How can a small helical protein hold a surface that is greasy and charged at once? The site offers tryptophans, phenylalanines, methionines and aliphatic side chains, which favor nonpolar partners, but arginines, lysines and histidines are threaded among them, and these favor acids or hydrogen-bonding groups. A binder must put each kind of side chain opposite the right patch without spoiling its neighbors. The target is the Methyltransferase type 11 domain-containing protein from Actinomycetota, possibly one domain of it, and the binder is a 65-residue minibinder. Every structure here is a computer model, and every verdict on binding is a score drawn from such a model, not a measurement.

Target sequence: MPVMSPIEGTFCRTHLWNVIAAKRMLPWALGDEPLVGRVLEIGGGAGAMAEATLADHDVDMTITDLDPRMVAAARERLGGRATAEVADVTALPYAAGSYDTVASYLMLHHVIAWPDAIAEAARVLAPGGTFRGYDLTDTAAARWFHRVDRSPFLMVAPGDLHDQLEAVGFQDVRIEQAAAGHLMRFSATRR

Starting binder, the first current lead: MDFDDLSEEEQARFMRRRLRRSIRYFRELQEVLDRDDDDDEDEERADELLDRLFDSGAFILIEFF

Computed backbone of the complex, before any changes:
Amino acid sequence: MPVMSPIEGTFCRTHLWNVIAAKRMLPWALGDEPLVGRVLEIGGGAGAMAEATLADHDVDMTITDLDPRMVAAARERLGGRATAEVADVTALPYAAGSYDTVASYLMLHHVIAWPDAIAEAARVLAPGGTFRGYDLTDTAAARWFHRVDRSPFLMVAPGDLHDQLEAVGFQDVRIEQAAAGHLMRFSATRR
Amino acid sequence: MDFDDLSEEEQARFMRRRLRRSIRYFRELQEVLDRDDDDDEDEERADELLDRLFDSGAFILIEFF
């Protein structure tokens, strides 16, 4: 029984997501710690979060996505304000130490090999750089939703994210849940 | 009662009811944004709807559409 069909037909608009990204998701994800320097947004899709970032932050932005259609949309949205490239987050085409910040927004739960994406984030960050973002929390309700929507069942538990961040060498790992427990925001510093 | 303690039918009913409520809030938010006016009441209502949608976790629904 397709529970999601009415949603698809009634309100999915790019403008609505742009407003949500700029007014709630990004401010919450960043909290009191602004983005600085050379910023890589992995899995950035059509660039709504990147656009919100560029509106309020003076950063050198690169956005990547595995889907060339998303990268094309991001290039159109962002123009010369950022670089948009096709990339696999588990094998990023950047040298070690190339970025001051890696940002990941609602991306990790789409990646079966998300521990490899964490390792790549650590590799491309310069010492002292930060990995930060937000994602879905592994809950029974989220797993129920993914089963109905035919999405991958791999959900990232906060404890597993914490352990993987430490395992690849991140320090000062912070994870905070919100949105009735359905979302987590995170940050970690590369030593 | 915890969501995990519900039967499959109860879980589906709970999720459908929550989904319908979220759709109502998303539709109202879209209507306010489509007016695109400088009305302070419209701005305040949009902020209220954004808060309700965020606090309930409803924004995750956009990732599935």

In this binder, long helix 1 and helix 2 lead through a short loop at G57 to helix 3, near the C-terminus. Each trial changes the current lead.

Trial 1: What if helix 1 takes M15S and helix 2 takes D51N, both swaps to small or neutral polar side chains?
Result: M15S + D51N is predicted to destabilize the complex, so the lead stays. M15 lies against the target's W144; S15 still reaches W144 and F145. D51 forms a salt bridge with the target's R24, whereas N51 keeps only a hydrogen bond, and neighboring D47 loses its own links to R24. The likely reason is charge: asparagine cannot pair ionically with arginine.

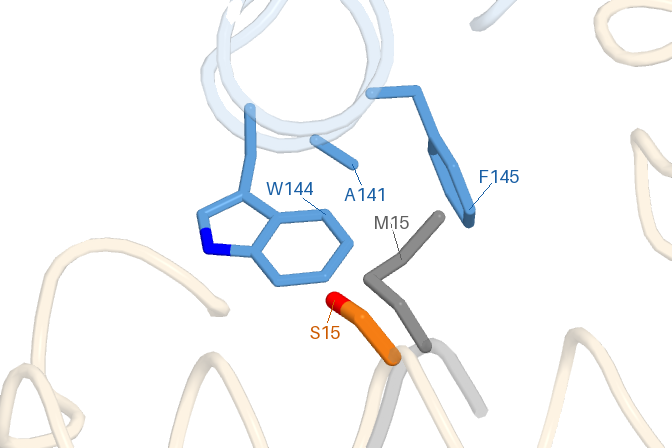
Close-up of M15S, with the old side chain gray, the new one orange, and the target's A141, W144 and F145 blue. Only one of the repeated predictions is pictured each time, with dashes for its possible hydrogen bonds; the description keeps to bonds found in a majority of the models.

Trial 2: What if the loop glycine becomes leucine, G57L, and the last residue becomes polar, F65Q?
Result: G57L + F65Q comes out far behind in the prediction and is dropped. L57 gains contact with the target's M25 and L183, and Q65 trades M4 for a hydrogen bond to H110. But the whole pose shifts, D55 loses its backbone pairing with A180, and F59 leaves I20 and R24. Leucine's bulk in a tight loop may be what forces the move, though the pair leaves this open.

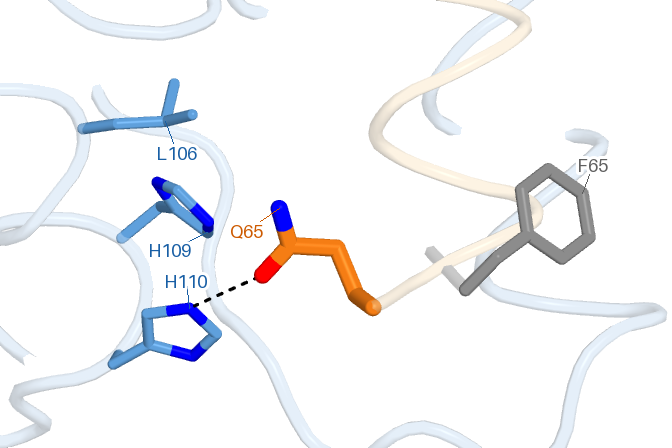
Close-up of F65Q, with the old binder laid onto the new pose and the target's L106, H109 and H110 drawn.

Trial 3: What if two nonpolar residues near the C-terminus are trimmed, I62V in helix 3 and F65I at the end?
Result: I62V + F65I leaves the prediction about level, and the lead is kept. V62 still rests on the target's W17, as I62 does. I65 exchanges M4 for I7 and F11. Both swaps stay nonpolar, which probably explains the small effect.

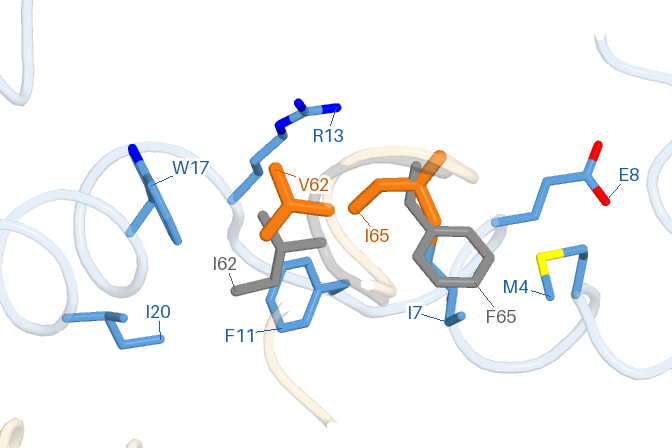
Close-up of F65I and I62V, with the target's M4, I7, E8, F11, R13, W17 and I20 drawn.

Trial 4: What if the side chains change shape but not character, I23L in helix 1 and D51E in helix 2?
Result: I23L + D51E comes out behind in the prediction, and the lead stands. L23 keeps the target's I7 and adds P6. E51, however, holds nothing on the target reliably, and D47 swaps its links to R24 for a salt bridge with K23. Glutamate has the right charge but is longer, so length may matter here as well as charge.

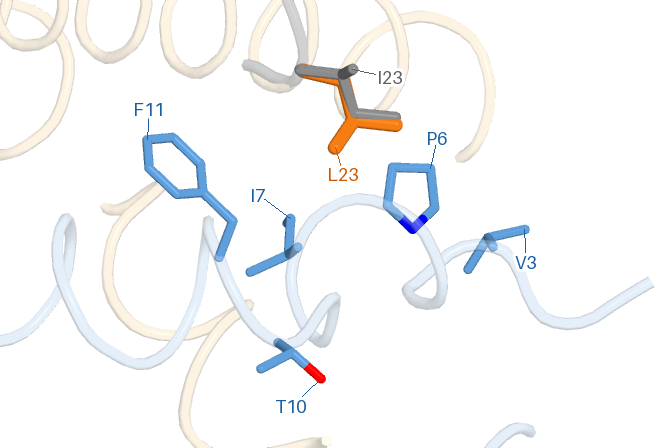
Close-up of I23L, with the target's V3, P6, I7, T10 and F11 drawn.

Trial 5: What if two aromatics become aliphatic, Y25L in helix 1 and F59V at the start of helix 3?
Result: Y25L + F59V is predicted to stabilize the complex, and both swaps join the current lead. Position 25 has no lasting target contact before or after. F59 touches the target's I20, R24 and M25, while the smaller V59 keeps only M25. Fewer contacts cannot account for a gain, so its cause stays open.

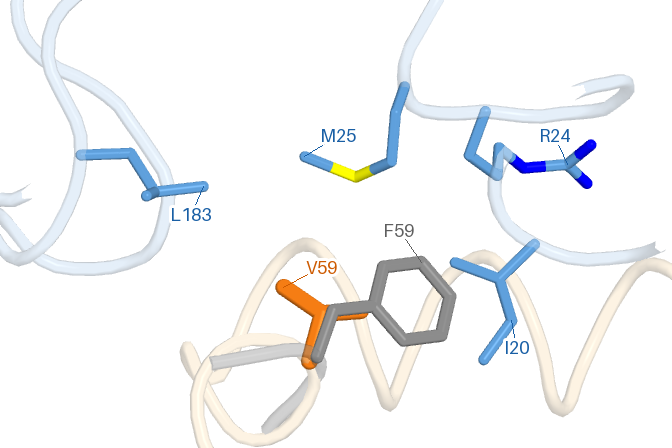
Close-up of F59V, with the target's I20, R24, M25 and L183 drawn.

Trial 6: What if helix 1 takes R18H and F26W?
Result: R18H + F26W makes no real difference in the prediction, so neither is adopted. R18 gives up its hydrogen bond to the target's H182, and H18 finds no replacement. W26 keeps I20 and exchanges F11 for L16; D47 turns from R24 to K23. Tryptophan is still a large aromatic, which may be why the greasy contact survives.

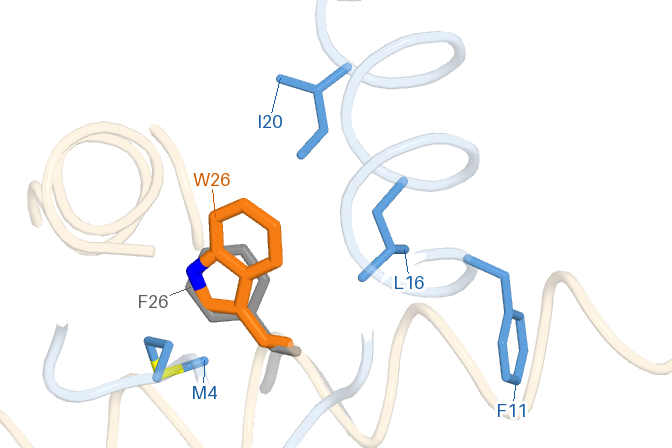
Close-up of F26W, with the target's M4, F11, L16 and I20 drawn.

Trial 7: What if R27K keeps a positive charge in helix 1 while I62E puts a negative one in helix 3?
Result: I62E + R27K is predicted to bind about as well as the lead, which remains. K27 loses R27's contact with the target's F11. E62 still lies against W17, but F65 loses its backbone hydrogen bond to R13. Position 62 seems only lightly used by either side chain, since a change this drastic costs so little.

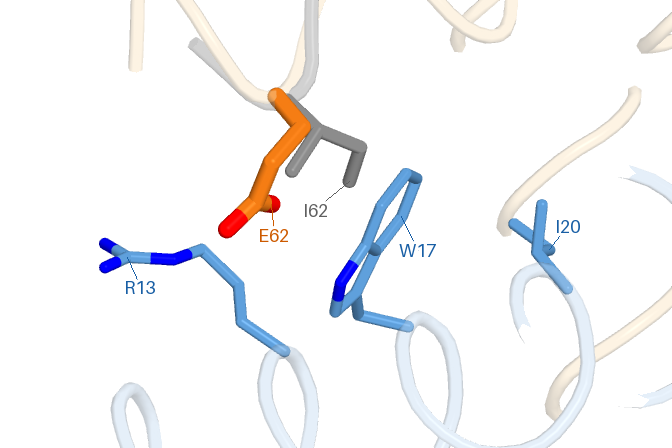
Close-up of I62E, with the target's R13, W17 and I20 drawn.

Trial 8: What if R18E reverses a charge in helix 1 and L61F adds an aromatic ring in helix 3?
Result: R18E + L61F comes out neither ahead nor behind, and the lead is unchanged. E18 loses R18's hydrogen bond to the target's H182, as H18 did. F61 stays on F145, as L61 does. The bond to H182 seems to add little to predicted binding.

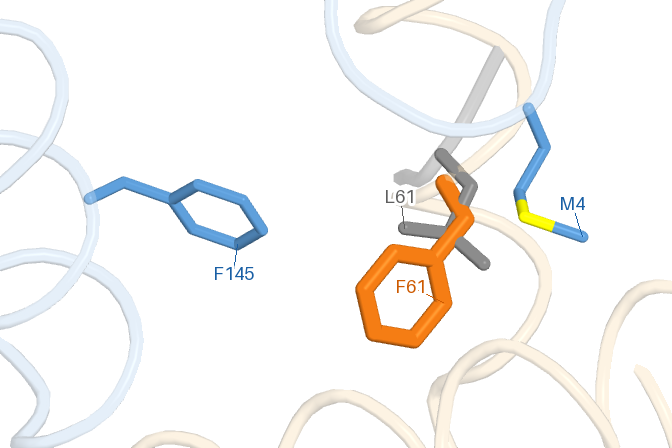
Close-up of L61F, with the target's M4 and F145 drawn.

Trial 9: What if L61F is joined by E63T, which removes a charge from helix 3?
Result: L61F + E63T is again roughly even in the prediction, and the lead holds. F61 keeps the target's F145. E63 has hydrogen bonds to H109 and H110 and lies on L106; T63 loses both bonds and just grazes L106. Threonine is shorter and uncharged, yet the loss hardly registers, so these polar links look expendable.

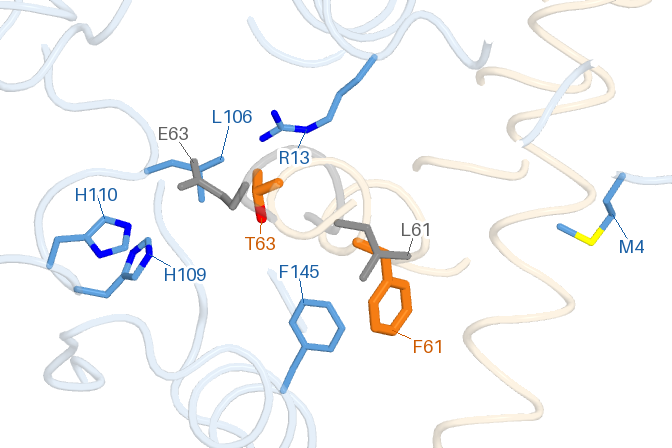
Close-up of E63T and L61F, with the target's M4, R13, L106, H109, H110 and F145 drawn.

Trial 10: What if helix 2 takes F54S, and helix 3 takes the larger aromatic F64W?
Result: F54S + F64W is predicted to destabilize the complex badly, and the lead stays. F54 sits among the target's M25, W28 and A178; S54 abandons all three and meets R24 instead. W64 keeps F145 but loses F153. A small polar serine is a poor substitute for a ring in a greasy spot, a plausible main cause that this pair cannot prove.

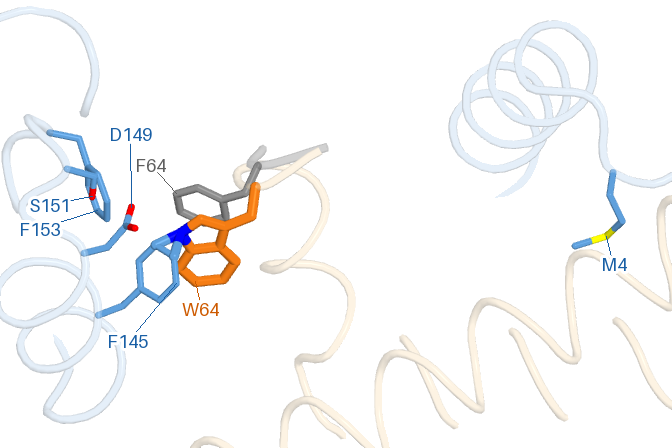
Close-up of F64W, with the target's M4, F145, D149, S151 and F153 drawn.

Trial 11: What if I23F enlarges a helix 1 side chain and G57V adds a branched one to the loop?
Result: I23F + G57V falls far behind in the prediction and is rejected. I23 touches the target's I7 and F11, but F23 holds neither. Near V57, D55 loses its backbone pairing with A180, as it did with L57. Extra bulk seems unwelcome at one or both positions.

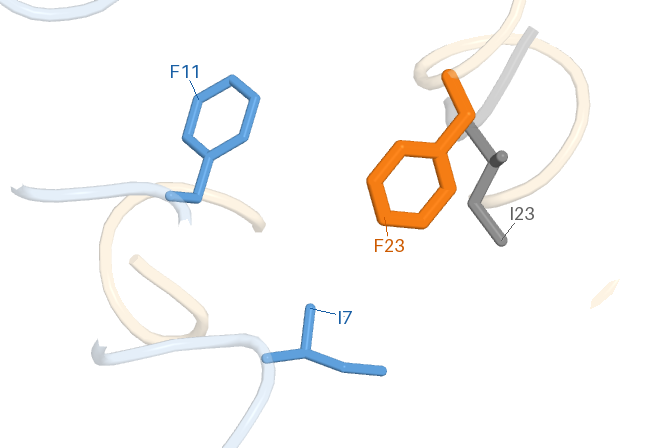
Close-up of I23F, with the target's I7 and F11 drawn.

Trial 12: What if F3Y adds a hydroxyl near the N-terminus and L33A shortens a side chain at the end of helix 1?
Result: L33A + F3Y comes out behind in the prediction, so the lead survives. Y3 keeps the target's A140 but loses A141 and W144. A33 only brushes H15 and V19, where L33 rests firmly. Alanine's small size probably explains that weaker contact; the share of each swap in the outcome is unknown.

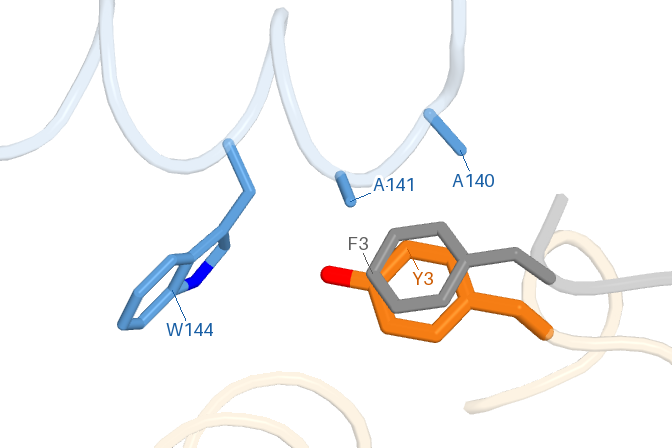
Close-up of F3Y, with the target's A140, A141 and W144 drawn.

Trial 13: What if helix 3 takes I62F, a larger nonpolar side chain, and F64Y, which adds a hydroxyl?
Result: I62F + F64Y comes out ahead in the prediction, and both join Y25L and F59V in the current lead. I62 touches only the target's W17; F62 spreads over R13, L16, W17 and I20, and its backbone hydrogen-bonds to R13. Y64 keeps F145, gives up F153, and gains contact and a hydrogen bond with H146. Greater reach at 62 and added polarity at 64 both fit the gain, but the trial cannot divide the credit.

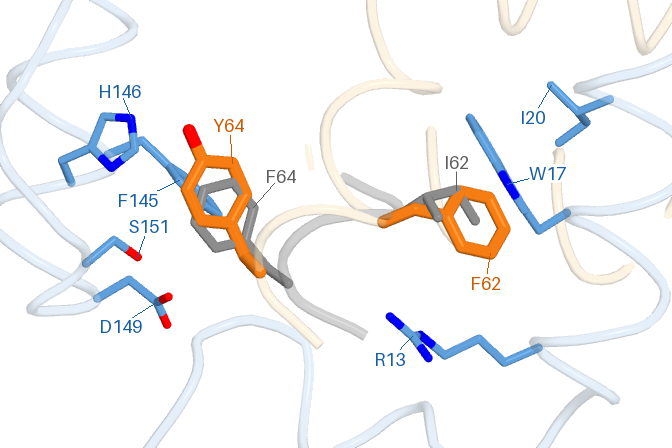
Close-up of F64Y and I62F, with the target's R13, W17, I20, F145, H146, D149 and S151 drawn.

Trial 14: What if the loop takes a flexible nonpolar side chain, G57M, alongside L61F?
Result: G57M + L61F is predicted to weaken the complex greatly, and the lead stands. M57 gains the target's H182, and F61 still meets F145. Meanwhile R18 loses its bond to H182, I23 loses I7, and F26 loses F11. L61F was neutral twice in the earlier lead, so suspicion falls on the side chain added at 57.

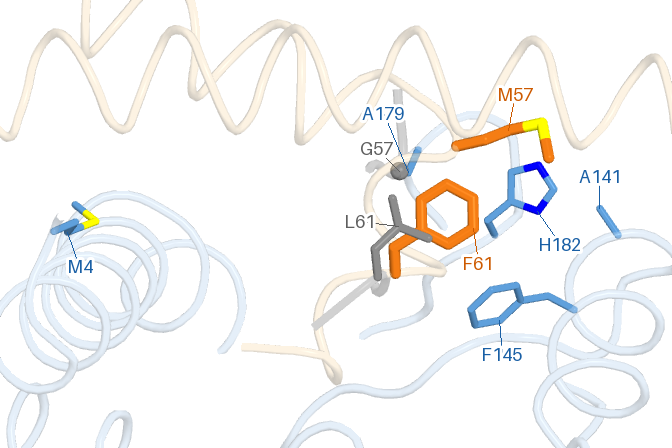
Close-up of L61F and G57M, with the target's M4, A141, F145, A179 and H182 drawn.

Trial 15: What if R16A removes a charge from helix 1 and I60F enlarges a helix 3 side chain?
Result: R16A + I60F is predicted to destabilize the complex, and the lead is retained. Position 16 makes no lasting target contact either way. F60 keeps the target's L136 and H182 but exchanges L183 for A142, while I23 loses I7. The ring may be too bulky for isoleucine's place.

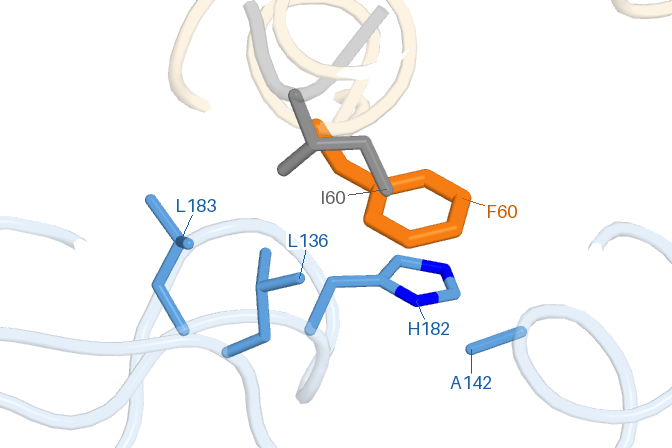
Close-up of I60F, with the target's L136, A142, H182 and L183 drawn.

Trial 16: What if helix 1 takes L19W and the loop takes a polar side chain, G57Q?
Result: L19W + G57Q lands far behind in the prediction, leaving the lead in place. W19 trades the target's V3 for M4. Q57 wins a hydrogen bond to H182, but R18 loses its own, F54 leaves A178, and D55 loses its backbone pairing with A180. Even a polar side chain at 57 may disturb the loop more than its new bond repays.

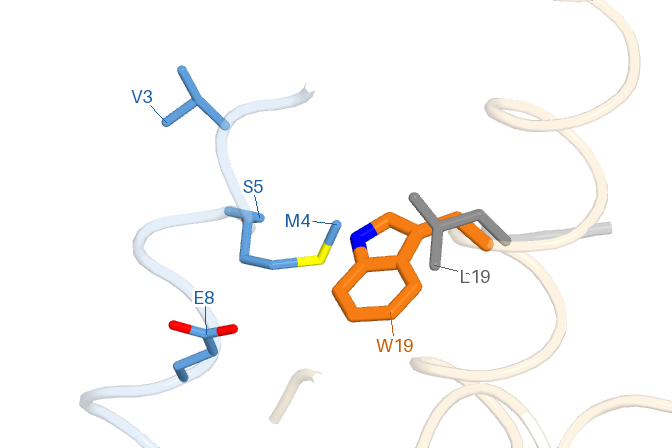
Close-up of L19W, with the target's V3, M4, S5 and E8 drawn.

Trial 17: What if R27L makes helix 1 greasier while L53N makes helix 2 more polar?
Result: R27L + L53N is predicted to destabilize the complex severely, and the lead is unchanged. Both positions have only marginal contact: R27 with the target's T10, L27 with M4, and L53 with I20, which N53 loses. Farther off, I23 leaves I7, F26 leaves F11, and Q30 loses its hydrogen bond to the backbone of C12. The swapped residues' own contacts are too slight to explain so large a drop.

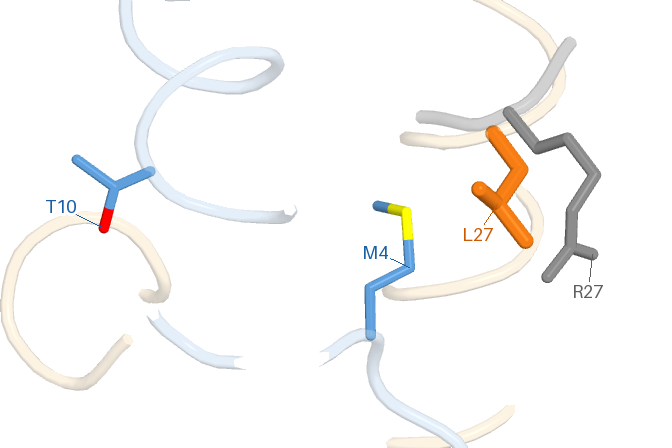
Close-up of R27L, with the target's M4 and T10 drawn.

The overall best is therefore the starting binder with Y25L + F59V + I62F + F64Y, predicted to bind far better than the start.

Final binder: MDFDDLSEEEQARFMRRRLRRSIRLFRELQEVLDRDDDDDEDEERADELLDRLFDSGAVILFEYF

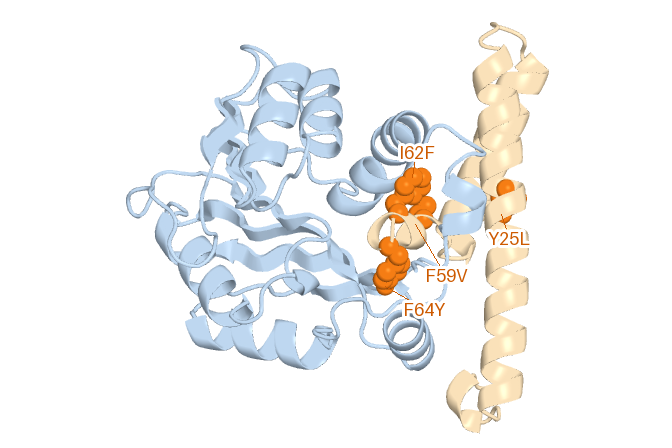
The whole final complex, with the target pale blue, the binder pale orange, and the side chains that differ from the start as orange spheres.

What does this target want from a binder? The predictions favor nonpolar side chains where its surface is greasy: F54 against M25, W28 and A178, I60 against L136 and L183, L33 against V19, I23 against I7, and F3 against W144. Swaps at these positions all sat in losing pairs, so each one's own share is uncertain.

Facing R24, they favor aspartate at 47 and 51. Neutral asparagine and longer glutamate at 51 both came with losses, though never alone.

In helix 3, they favor phenylalanine at 62 with tyrosine at 64, a pair tested only together; valine and glutamate at 62 were merely neutral. Valine at 59 is favored over phenylalanine, but only alongside Y25L.

The clearest thing to avoid is any side chain at G57. Leucine, valine, methionine and glutamine all came with large predicted losses, each beside another swap. Hydrogen bonds to the target's histidines from 18 and 63 look less important, since losing them changed little. A new contact is worth having only if the rest of the interface stays in place.